# Nanobody mutations against a halobacterial output domain

The target is a halobacterial output domain-containing protein from Halomicroarcula: MRHANTLEFAPETTPTVSERVIHTIADRDGISPLDISPPLFDAVDPDALDRLCGDSDVTVAFEFAGYRVTVRDGSRVELTPLDAAGD

The starting nanobody, numbered sequentially along its chain, is: QVQLQESGGGSVQAGGSLKLSCAASGRTFDIYDMGWFRQAPGQDREFVATIIAGKLEVYADSVKGRFTISRDNAKNTGYLQMNSLKPEDTAVYYCAADHGLAFGNSDEYEYWGQGTQVTVSS

The two are predicted to dock like this:
């Protein structure tokens, strides 16, 4: 029996940080990633985001889509609603 | 040319707060990435935080959650809000600026201030 997936067709374990941010927000808001507005590029340079999170032991933060987005450990995305800075 | 001048340093007890300012003079401050570095006696200069394009904040792990970098382009001024200060935060703090791509690498920053002393007592 031949498997239809001899090629790893779904390498979901290697999304970019930019992709992780988009999907984390979409999951939290219960919407399609395509419905997030404005696009990520309007808030930050996605290439810079991906490079910073891959190259150093730092925490990155920015505002996007109603959240303060924090990325740690090169891939761990955390979302805080912008109106909840004090809890 | 860009000239940077830090202010807001001083002495504070552990657990306290300080806000540093970095005033820039020059026409094109809003196109510069701005960062903060620090150097304690006998130590190498250490990256603290940078803000890229006025939007993307990057923090060293040693200060995350305690320090906040910001920028006011109308005033040509960057800020470092330092909360929950610890004795190990004692250092001379330097403001630095570059045209991008420095990403916290001190060798790539083109302009530097003269530094402001922060001392945190236990």
């Amino acid at each position: 029996m031949r498997h239809a997936n001899t090629l790893e067709f779904a390498p979901e374990t290697t999304p970019t940080v930019s992709e992780r941010v988009i999907h984390t927000i979409a999951d939290r808001d219960g919407i399609s990633p395509l419905d997030i507005s404005p696009p990520l590029f309007d808030a930050v340079d996605p290439d810079a985001l991906d490079r910073l999170c891959g190259d150093s032991d730092v925490t990155v933060a920015f505002e996007f889509a109603g959240y303060r987005v924090t990325v740690r450990d090169g891939s761990r995305v955390e979302l805080t609603p912008l109106d909840a800075a004090g809890d | 040319q860009v000239q940077l001048q830090e202010s807001g340093g001083g002495s504070v007890q552990a657990g306290g707060s300080l806000k540093l300012s970095c005033a820039a003079s020059g026409r094109t401050f809003d196109i510069y990435d701005m960062g903060w570095f620090r150097q304690a006696p006998g130590q190498d200069r250490e990256f603290v935080a940078t803000i890229i394009a006025g939007k993307l904040e990057v923090y060293a792990d040693s200060v995350k959650g305690r320090f906040t970098i910001s920028r006011d382009n109308a005033k040509n001024t960057g800020y470092l809000q330092m909360n929950s200060l610890k004795p190990e935060d004692t250092a001379v703090y330097y403001c630095a600026a570059d045209h991008g791509l420095a990403f916290g690498n001190s060798d790539e920053y083109e302009y530097w201030g003269q530094g402001t002393q922060v001392t945190v007592s236990s």

All structures and effects reported here come from computational prediction, not measurement.

## Round 1: Phe103→Val

Phe103→Val, in the binder's CDR3, leaves predicted affinity about level. The phenyl ring lies against the target's Ala48, Arg51 and Leu52, whereas valine reaches only Leu52, which suggests that the wider coverage adds little. The starting design remains the current lead.

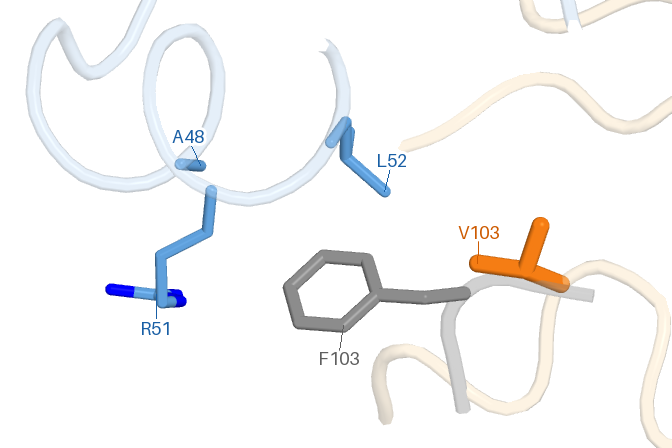
Phe103→Val beside target Ala48, Arg51 and Leu52, with the old side chain gray, the new one orange and the target blue. Each close-up shows one of several predicted models, with close polar atoms joined by dashes; a bond that most other predictions lack is treated as absent in the text.

## Round 2: Lys55→Arg/Leu56→Lys/Tyr59→Ser

This CDR2 variant comes out far behind in the prediction and is dropped, with no reliable binding arrangement found. In the current lead, Lys55 hydrogen-bonds to the backbone of target Asp42, and Tyr59 pairs backbone to backbone with target Thr59. Leu56 nestles among the target's Val44, Leu49, Leu52, Val60 and Phe62. Placing a charge in that hydrophobic patch is plausibly costly, though the other mutations may contribute.

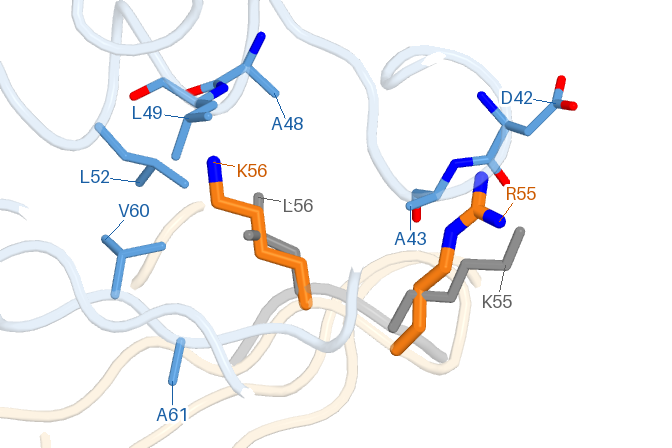
Leu56→Lys and Lys55→Arg, laid onto the earlier design's pose, near target Asp42, Leu49, Leu52 and Val60.

## Round 3: Gly104→Ile

With Gly104→Ile in CDR3, the modelled interface improves. Glycine makes no lasting contact, while isoleucine rests on Val58 in a target strand. The added nonpolar contact probably accounts for the gain, even though binder Leu56 loses touch with target Leu52. This variant becomes the current lead.

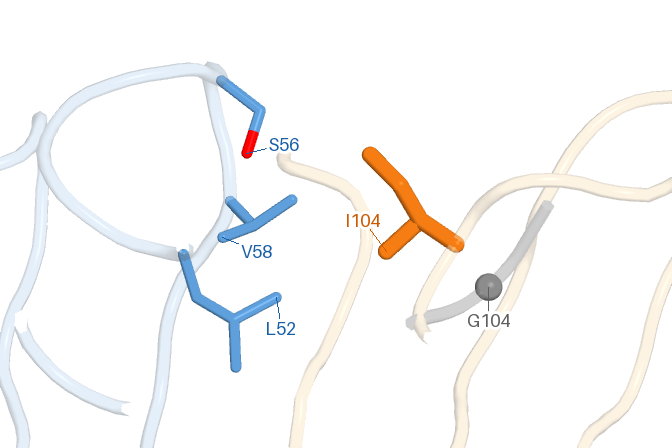
Gly104→Ile with target Leu52, Ser56 and Val58.

## Round 4: Lys55→Ser/Tyr59→Gly/Phe103→Ile

Predicted affinity falls sharply with these CDR2 and CDR3 mutations, and none is kept. The complex is too uncertain for its contacts to be read. Serine lacks the reach of Lys55 toward target Asp42, and glycine could loosen the strand that pairs with target Thr59, but neither effect can be separated from the loss of the ring at 103.

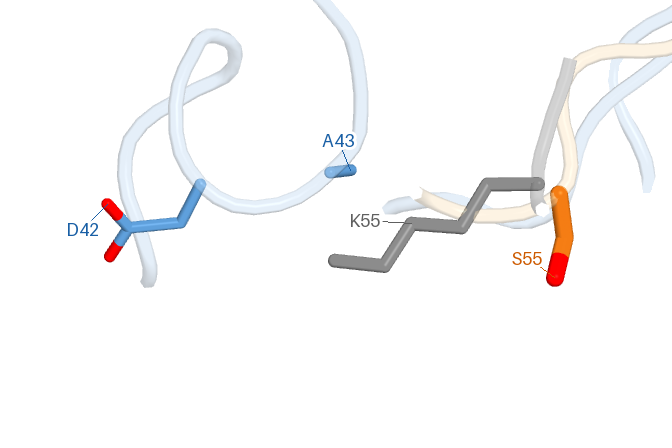
Lys55→Ser with target Asp42 and Ala43.

## Round 5: Met34→Val/Lys55→Ala/Val58→Ile

The modelled interface deteriorates badly, so the current lead stands. Position 34, in CDR1, has no stable target contact with either side chain. Binder Ile58, in CDR2, meets the target's Leu52, Val58 and Val60 just as valine does. The visible difference is at 55, where alanine gives up the hydrogen bond to target Asp42 and only grazes Ala61 and Phe62. That is a possible cause, but it is not isolated.

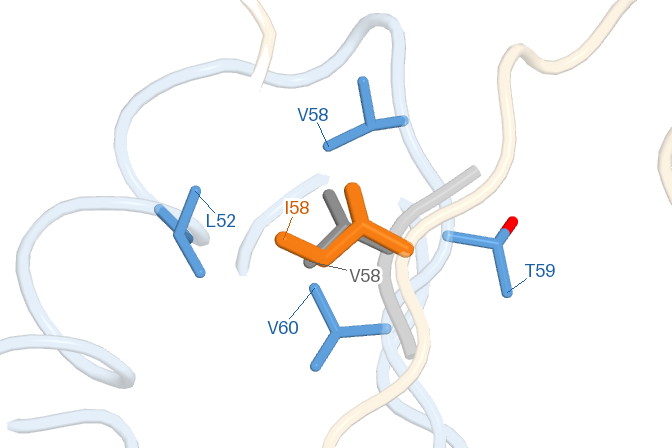
Binder Val58→Ile with target Leu52, Val58, Thr59 and Val60.

## Round 6: Lys55→Leu/Leu56→Val/Val58→Ile

This CDR2 combination also lands far behind in the prediction and is discarded. Leu55 cannot donate a side-chain hydrogen bond to target Asp42. Val56 keeps target Val44 and Phe62 but loses Val60, binder Ile58 loses target Leu52, and binder Glu57 no longer rests on target Ala61. The loop appears to fit less closely overall, with no single mutation clearly responsible.

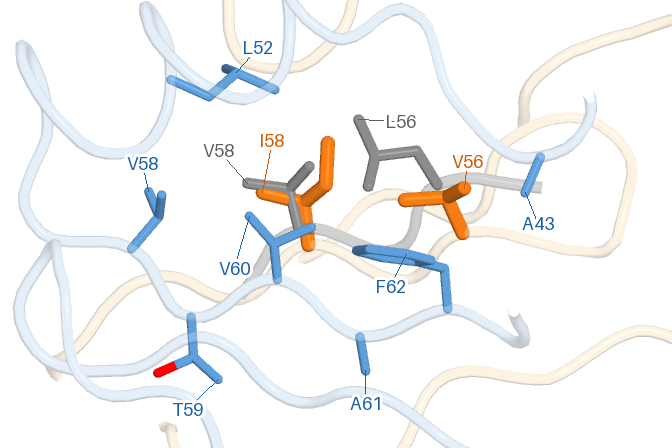
Binder Leu56→Val and Val58→Ile with target Leu52, Val58, Val60 and Phe62.

## Round 7: Glu57→Pro/Phe103→Tyr

Predicted affinity drops steeply, no dependable complex emerges, and the pair is set aside. In the current lead, CDR2's Glu57 forms a backbone hydrogen bond with target Ala61 and a salt bridge with Arg68. Proline has no amide hydrogen or charge, and it constrains the backbone. It is therefore a likelier culprit than the hydroxyl added at 103.

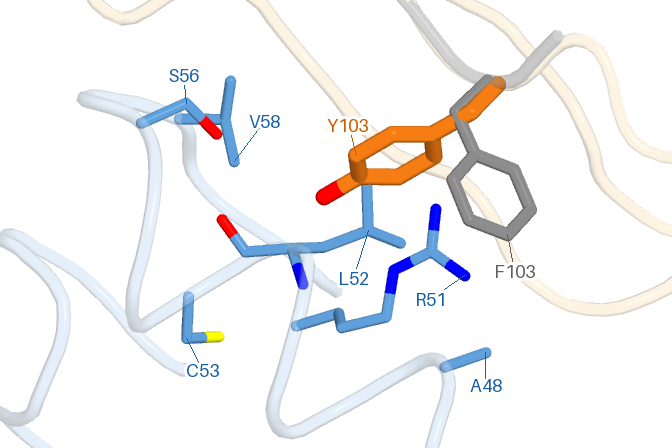
Phe103→Tyr, laid onto the earlier design's pose, near target Ala48, Arg51 and Leu52.

## Round 8: Leu56→Ala/Tyr59→Asp/Phe103→Ile

Here the modelled interface deteriorates greatly, and the current lead is unchanged. Binder Asp59 preserves the backbone bond to target Thr59, and Ile103 covers the same residues as phenylalanine. Ala56, however, only brushes the patch around target Val44 and Phe62. Leaving that patch underfilled may cost more than is gained by new contacts nearby, such as binder Phe47 against target Val58.

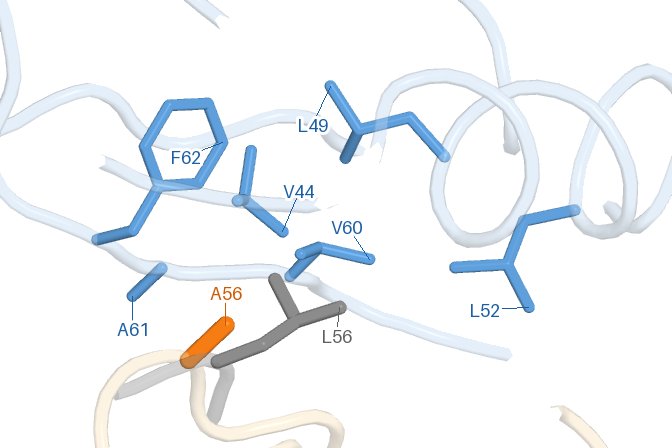
Leu56→Ala with target Val44, Leu49, Leu52, Val60 and Phe62.

## Round 9: Ile52→Met/Ile104→Met

These mutations, in CDR2 and CDR3, come out far behind in the prediction and are not retained. Binder position 52 stays at the fringe of the interface. Met104 keeps target Val58 and adds Ser56, while binder Lys55 loses its bond to target Asp42. Methionine's flexibility might matter, but the contacts do not clearly explain so large a loss.

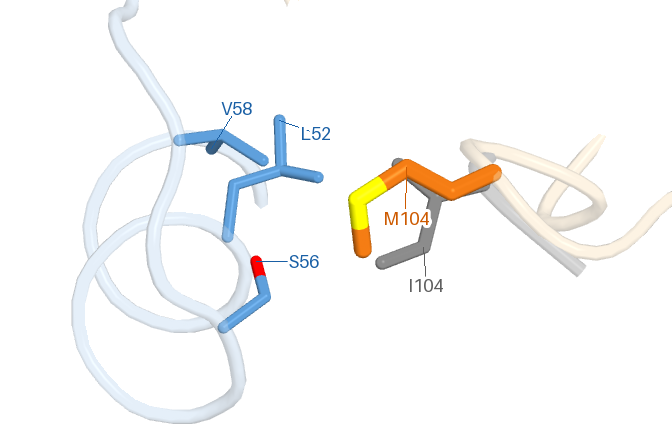
Ile104→Met with target Leu52, Ser56 and Val58.

## Round 10: Phe103→Tyr/Asn105→Lys

Predicted affinity rises with this CDR3 pair, which is carried forward into the current lead. Tyr103 lies on target Ala48, Arg51 and Leu52 as phenylalanine does. Lys105 replaces a residue with no stable contact and sits near the like-charged Arg51, ordinarily a liability. The contacts thus leave the gain unexplained, although tyrosine's acceptance here points further toward proline as the problem in round 7.

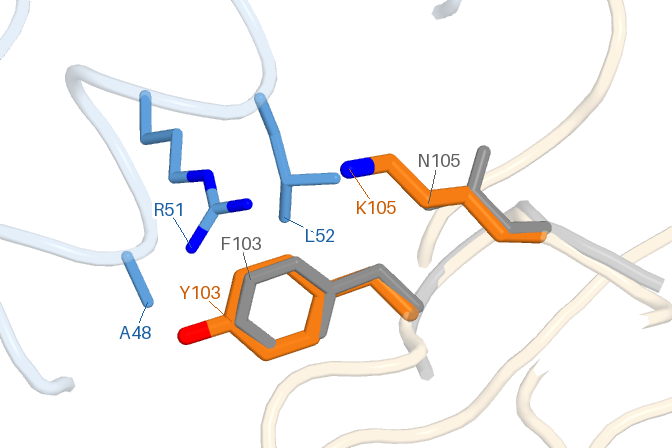
Phe103→Tyr and Asn105→Lys with target Ala48, Arg51 and Leu52.

## Round 11: Glu57→Leu

On its own, Glu57→Leu lowers predicted affinity, so glutamate stays. The backbone bond to target Ala61 survives, but the packing against it and the salt bridge to Arg68 disappear. New contacts from binder Phe47 and Asp61 do not make up the difference, suggesting that the glutamate side chain itself contributes.

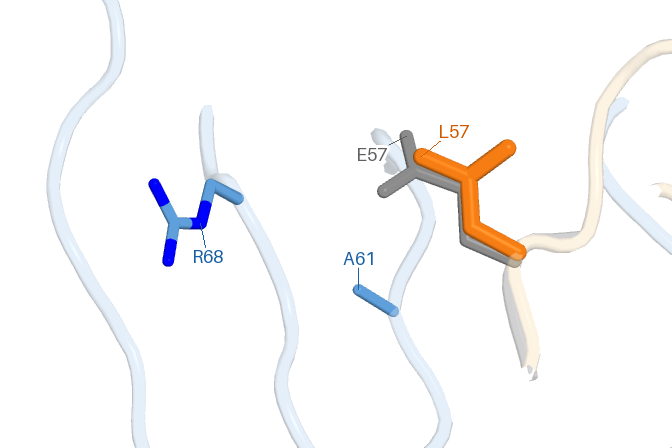
Glu57→Leu with target Ala61 and Arg68.

## Round 12: Ile52→Thr/Gly54→Lys/Leu56→Val

This CDR2 variant comes out ahead in the prediction and takes over as the current lead. Thr52 makes no stable contact, and Val56 holds target Val44 and Phe62 while releasing Leu49 and Val60. Lys54 lightly touches target Phe41, Asp42 and Ala43, where glycine made no lasting contact. In the framework, binder Lys64 gains a salt bridge to target Asp73.

Better charge pairing may help, but no mutation can be credited alone. Binder Lys55 loses its bond to Asp42, so that bond is evidently dispensable in this setting. Val56, part of a losing combination in round 6, is workable with these neighbours.

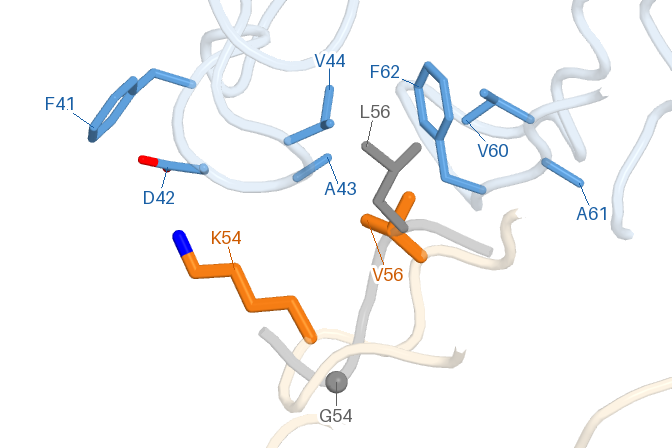
Leu56→Val and Gly54→Lys with target Phe41, Asp42, Ala43, Val44 and Phe62.

## Round 13: Glu57→Asp

The modelled interface deteriorates with Glu57→Asp, and the mutation is dropped. Both the backbone bond to target Ala61 and the salt bridge to Arg68 persist, so no lost contact explains the result. The shorter side chain may reach arginine less comfortably, or suit a strand less well. Together with round 11, this suggests that length matters as well as charge.

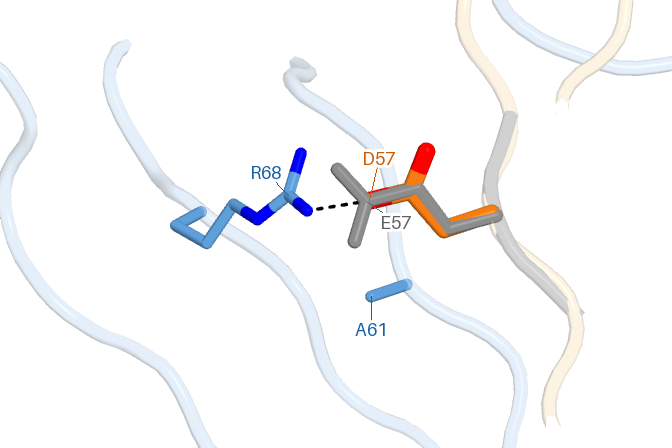
Glu57→Asp with target Ala61 and Arg68.

## Round 14: Tyr103→Met/Ile104→Asp

This CDR3 pair falls behind in the prediction and is not adopted. Met103 keeps target Leu52 but loses Ala48. Asp104, like the isoleucine it replaces, now only skims target Leu52 and Val58. Since a smaller residue at 103 is tolerated in round 1, the charge beside these nonpolar residues is the more plausible cause.

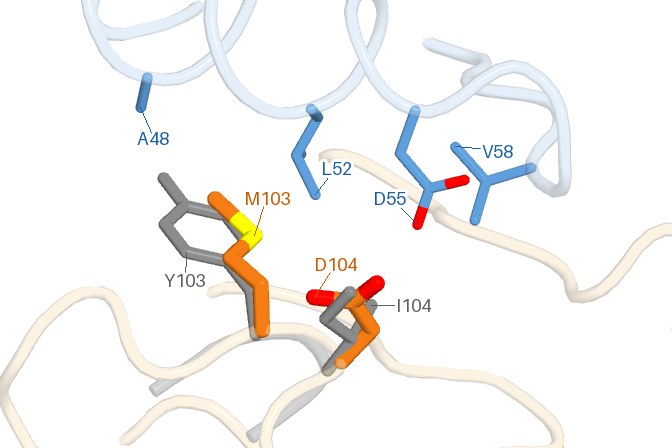
Tyr103→Met and Ile104→Asp with target Ala48, Leu52, Asp55 and Val58.

## Round 15: Tyr59→Met/Tyr103→Ser

Predicted affinity holds roughly steady, and the current lead is kept. Binder Met59 maintains the backbone bond to target Thr59, while Ser103 leaves the helical patch at Ala48 and Leu52. The Lys64 salt bridge also goes, but binder Phe47 and Val58 pick up packing, and binder Asp61 bonds to the backbone of target Thr59. These gains may offset the losses, and neither tyrosine appears indispensable.

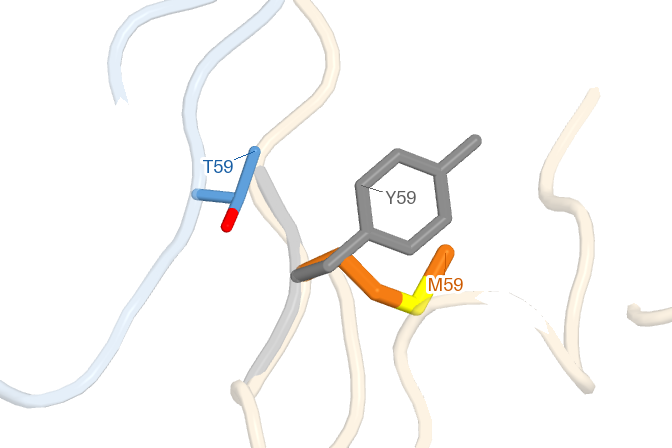
Binder Tyr59→Met with target Thr59.

## Round 16: Val58→Trp/Tyr59→Phe/Tyr103→Phe

The modelled interface deteriorates severely, and the variant is discarded. Both phenylalanines preserve the contacts of the tyrosines they replace. Binder Trp58 extends beyond target Val58 and Val60 to Ala48, Leu49, Leu52 and Cys53. More contact need not mean a better fit, and the bulky indole may crowd the space between the target's helix and strand.

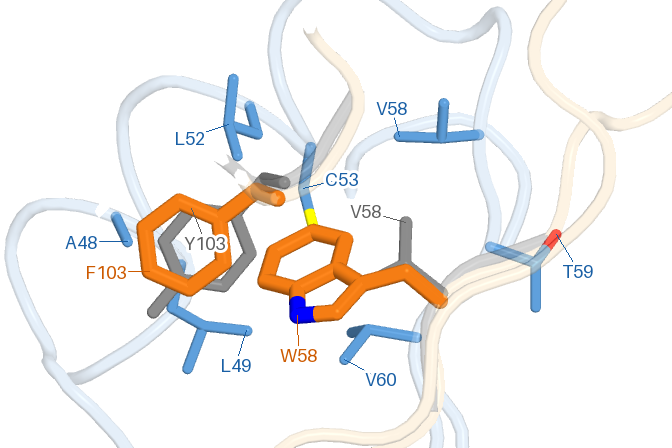
Binder Val58→Trp and Tyr103→Phe with target Ala48, Leu49, Leu52, Cys53, Val58 and Val60.

## Round 17: Lys54→Gln/Tyr59→Phe/Tyr103→Asp

Predicted affinity falls, leaving the current lead in place. Binder Phe59 keeps the backbone pairing. Gln54 drifts toward target Ala43, Val44 and Asp45, and Asp103 abandons Ala48 and Leu52 for a faint contact with Arg51. Removing a positive charge and adding a negative one could be unfavorable against this generally acidic target, though the effects are not separated.

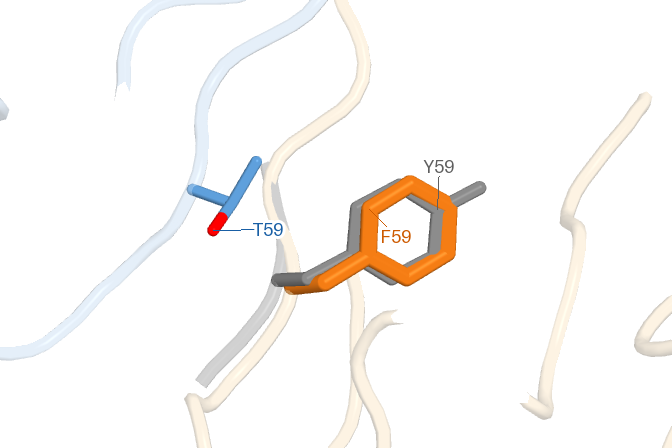
Binder Tyr59→Phe with target Thr59.

## Round 18: Tyr59→Lys/Ile104→Trp

This pair comes out far behind in the prediction and is not kept. Binder Lys59 retains the backbone bond to target Thr59. Trp104 settles on target Leu52, while Tyr103 loses its contact there. The larger ring may displace its neighbour, although a cost from the lysine cannot be excluded.

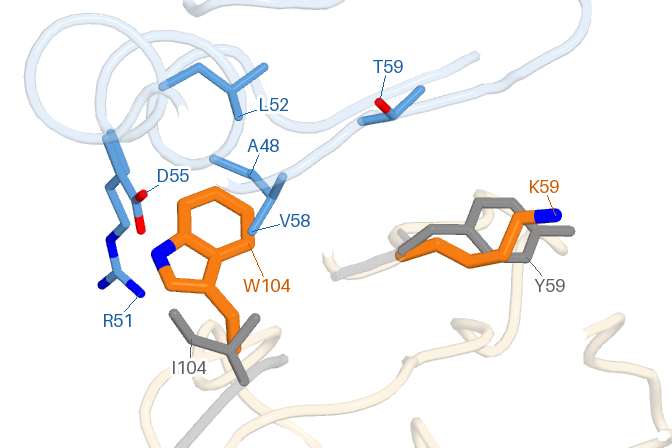
Binder Tyr59→Lys and Ile104→Trp with target Ala48, Leu52, Val58 and Thr59.

## The resulting design

The best design is that of round 12, carrying Ile52→Thr/Gly54→Lys/Leu56→Val/Phe103→Tyr/Gly104→Ile/Asn105→Lys. It comes out far ahead of the start in the prediction, and its interface is modelled with confidence.

Its sequence is: QVQLQESGGGSVQAGGSLKLSCAASGRTFDIYDMGWFRQAPGQDREFVATITAKKVEVYADSVKGRFTISRDNAKNTGYLQMNSLKPEDTAVYYCAADHGLAYIKSDEYEYWGQGTQVTVSS

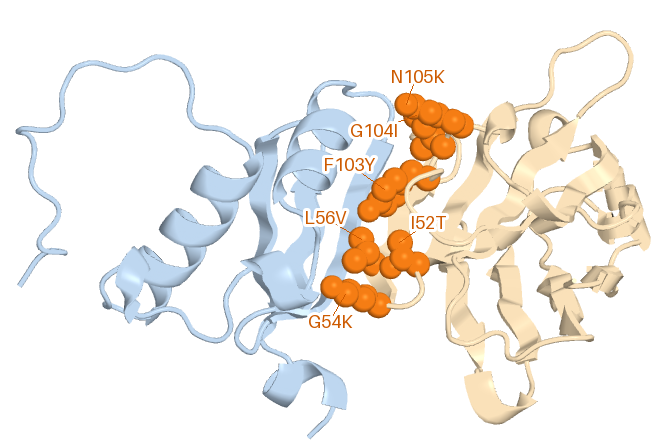
The whole final complex, with the target pale blue, the binder pale orange and the side chains that differ from the start as orange spheres.

## What this target wants from a binder

The predictions favor a CDR2 that runs alongside the target's strand, with binder positions 57 and 59 bonding to the backbone of target Ala61 and Thr59. Framework Asp61 extends this pairing to target Asp57. At binder position 57, glutamate facing Arg68 is preferred to both leucine and aspartate. Position 59 keeps its backbone bond with varied side chains, though none improves on tyrosine in the combinations tried.

Modest hydrophobic side chains are favored next to that pairing: valine or leucine at 56 against target Val44 and Phe62, and valine at 58 against target Val58 and Val60. In CDR3, isoleucine at 104 is the only mutation that raises predicted affinity by itself. Tyr103 covers target Ala48 and Leu52, but that position tolerates smaller residues. Lysines at 54 and 105 arrive in successful combinations, and Lys64 pairs with target Asp73. Lys55 is worth retaining, since every variant that replaces it fares much worse, always alongside other mutations.

The predictions disfavor proline at 57, lysine or alanine at 56, larger side chains at 58, tryptophan or methionine at 104, and aspartate at 103 or 104. These warnings all come from combined mutations, so they are less certain than the preferences for Glu57 and Ile104.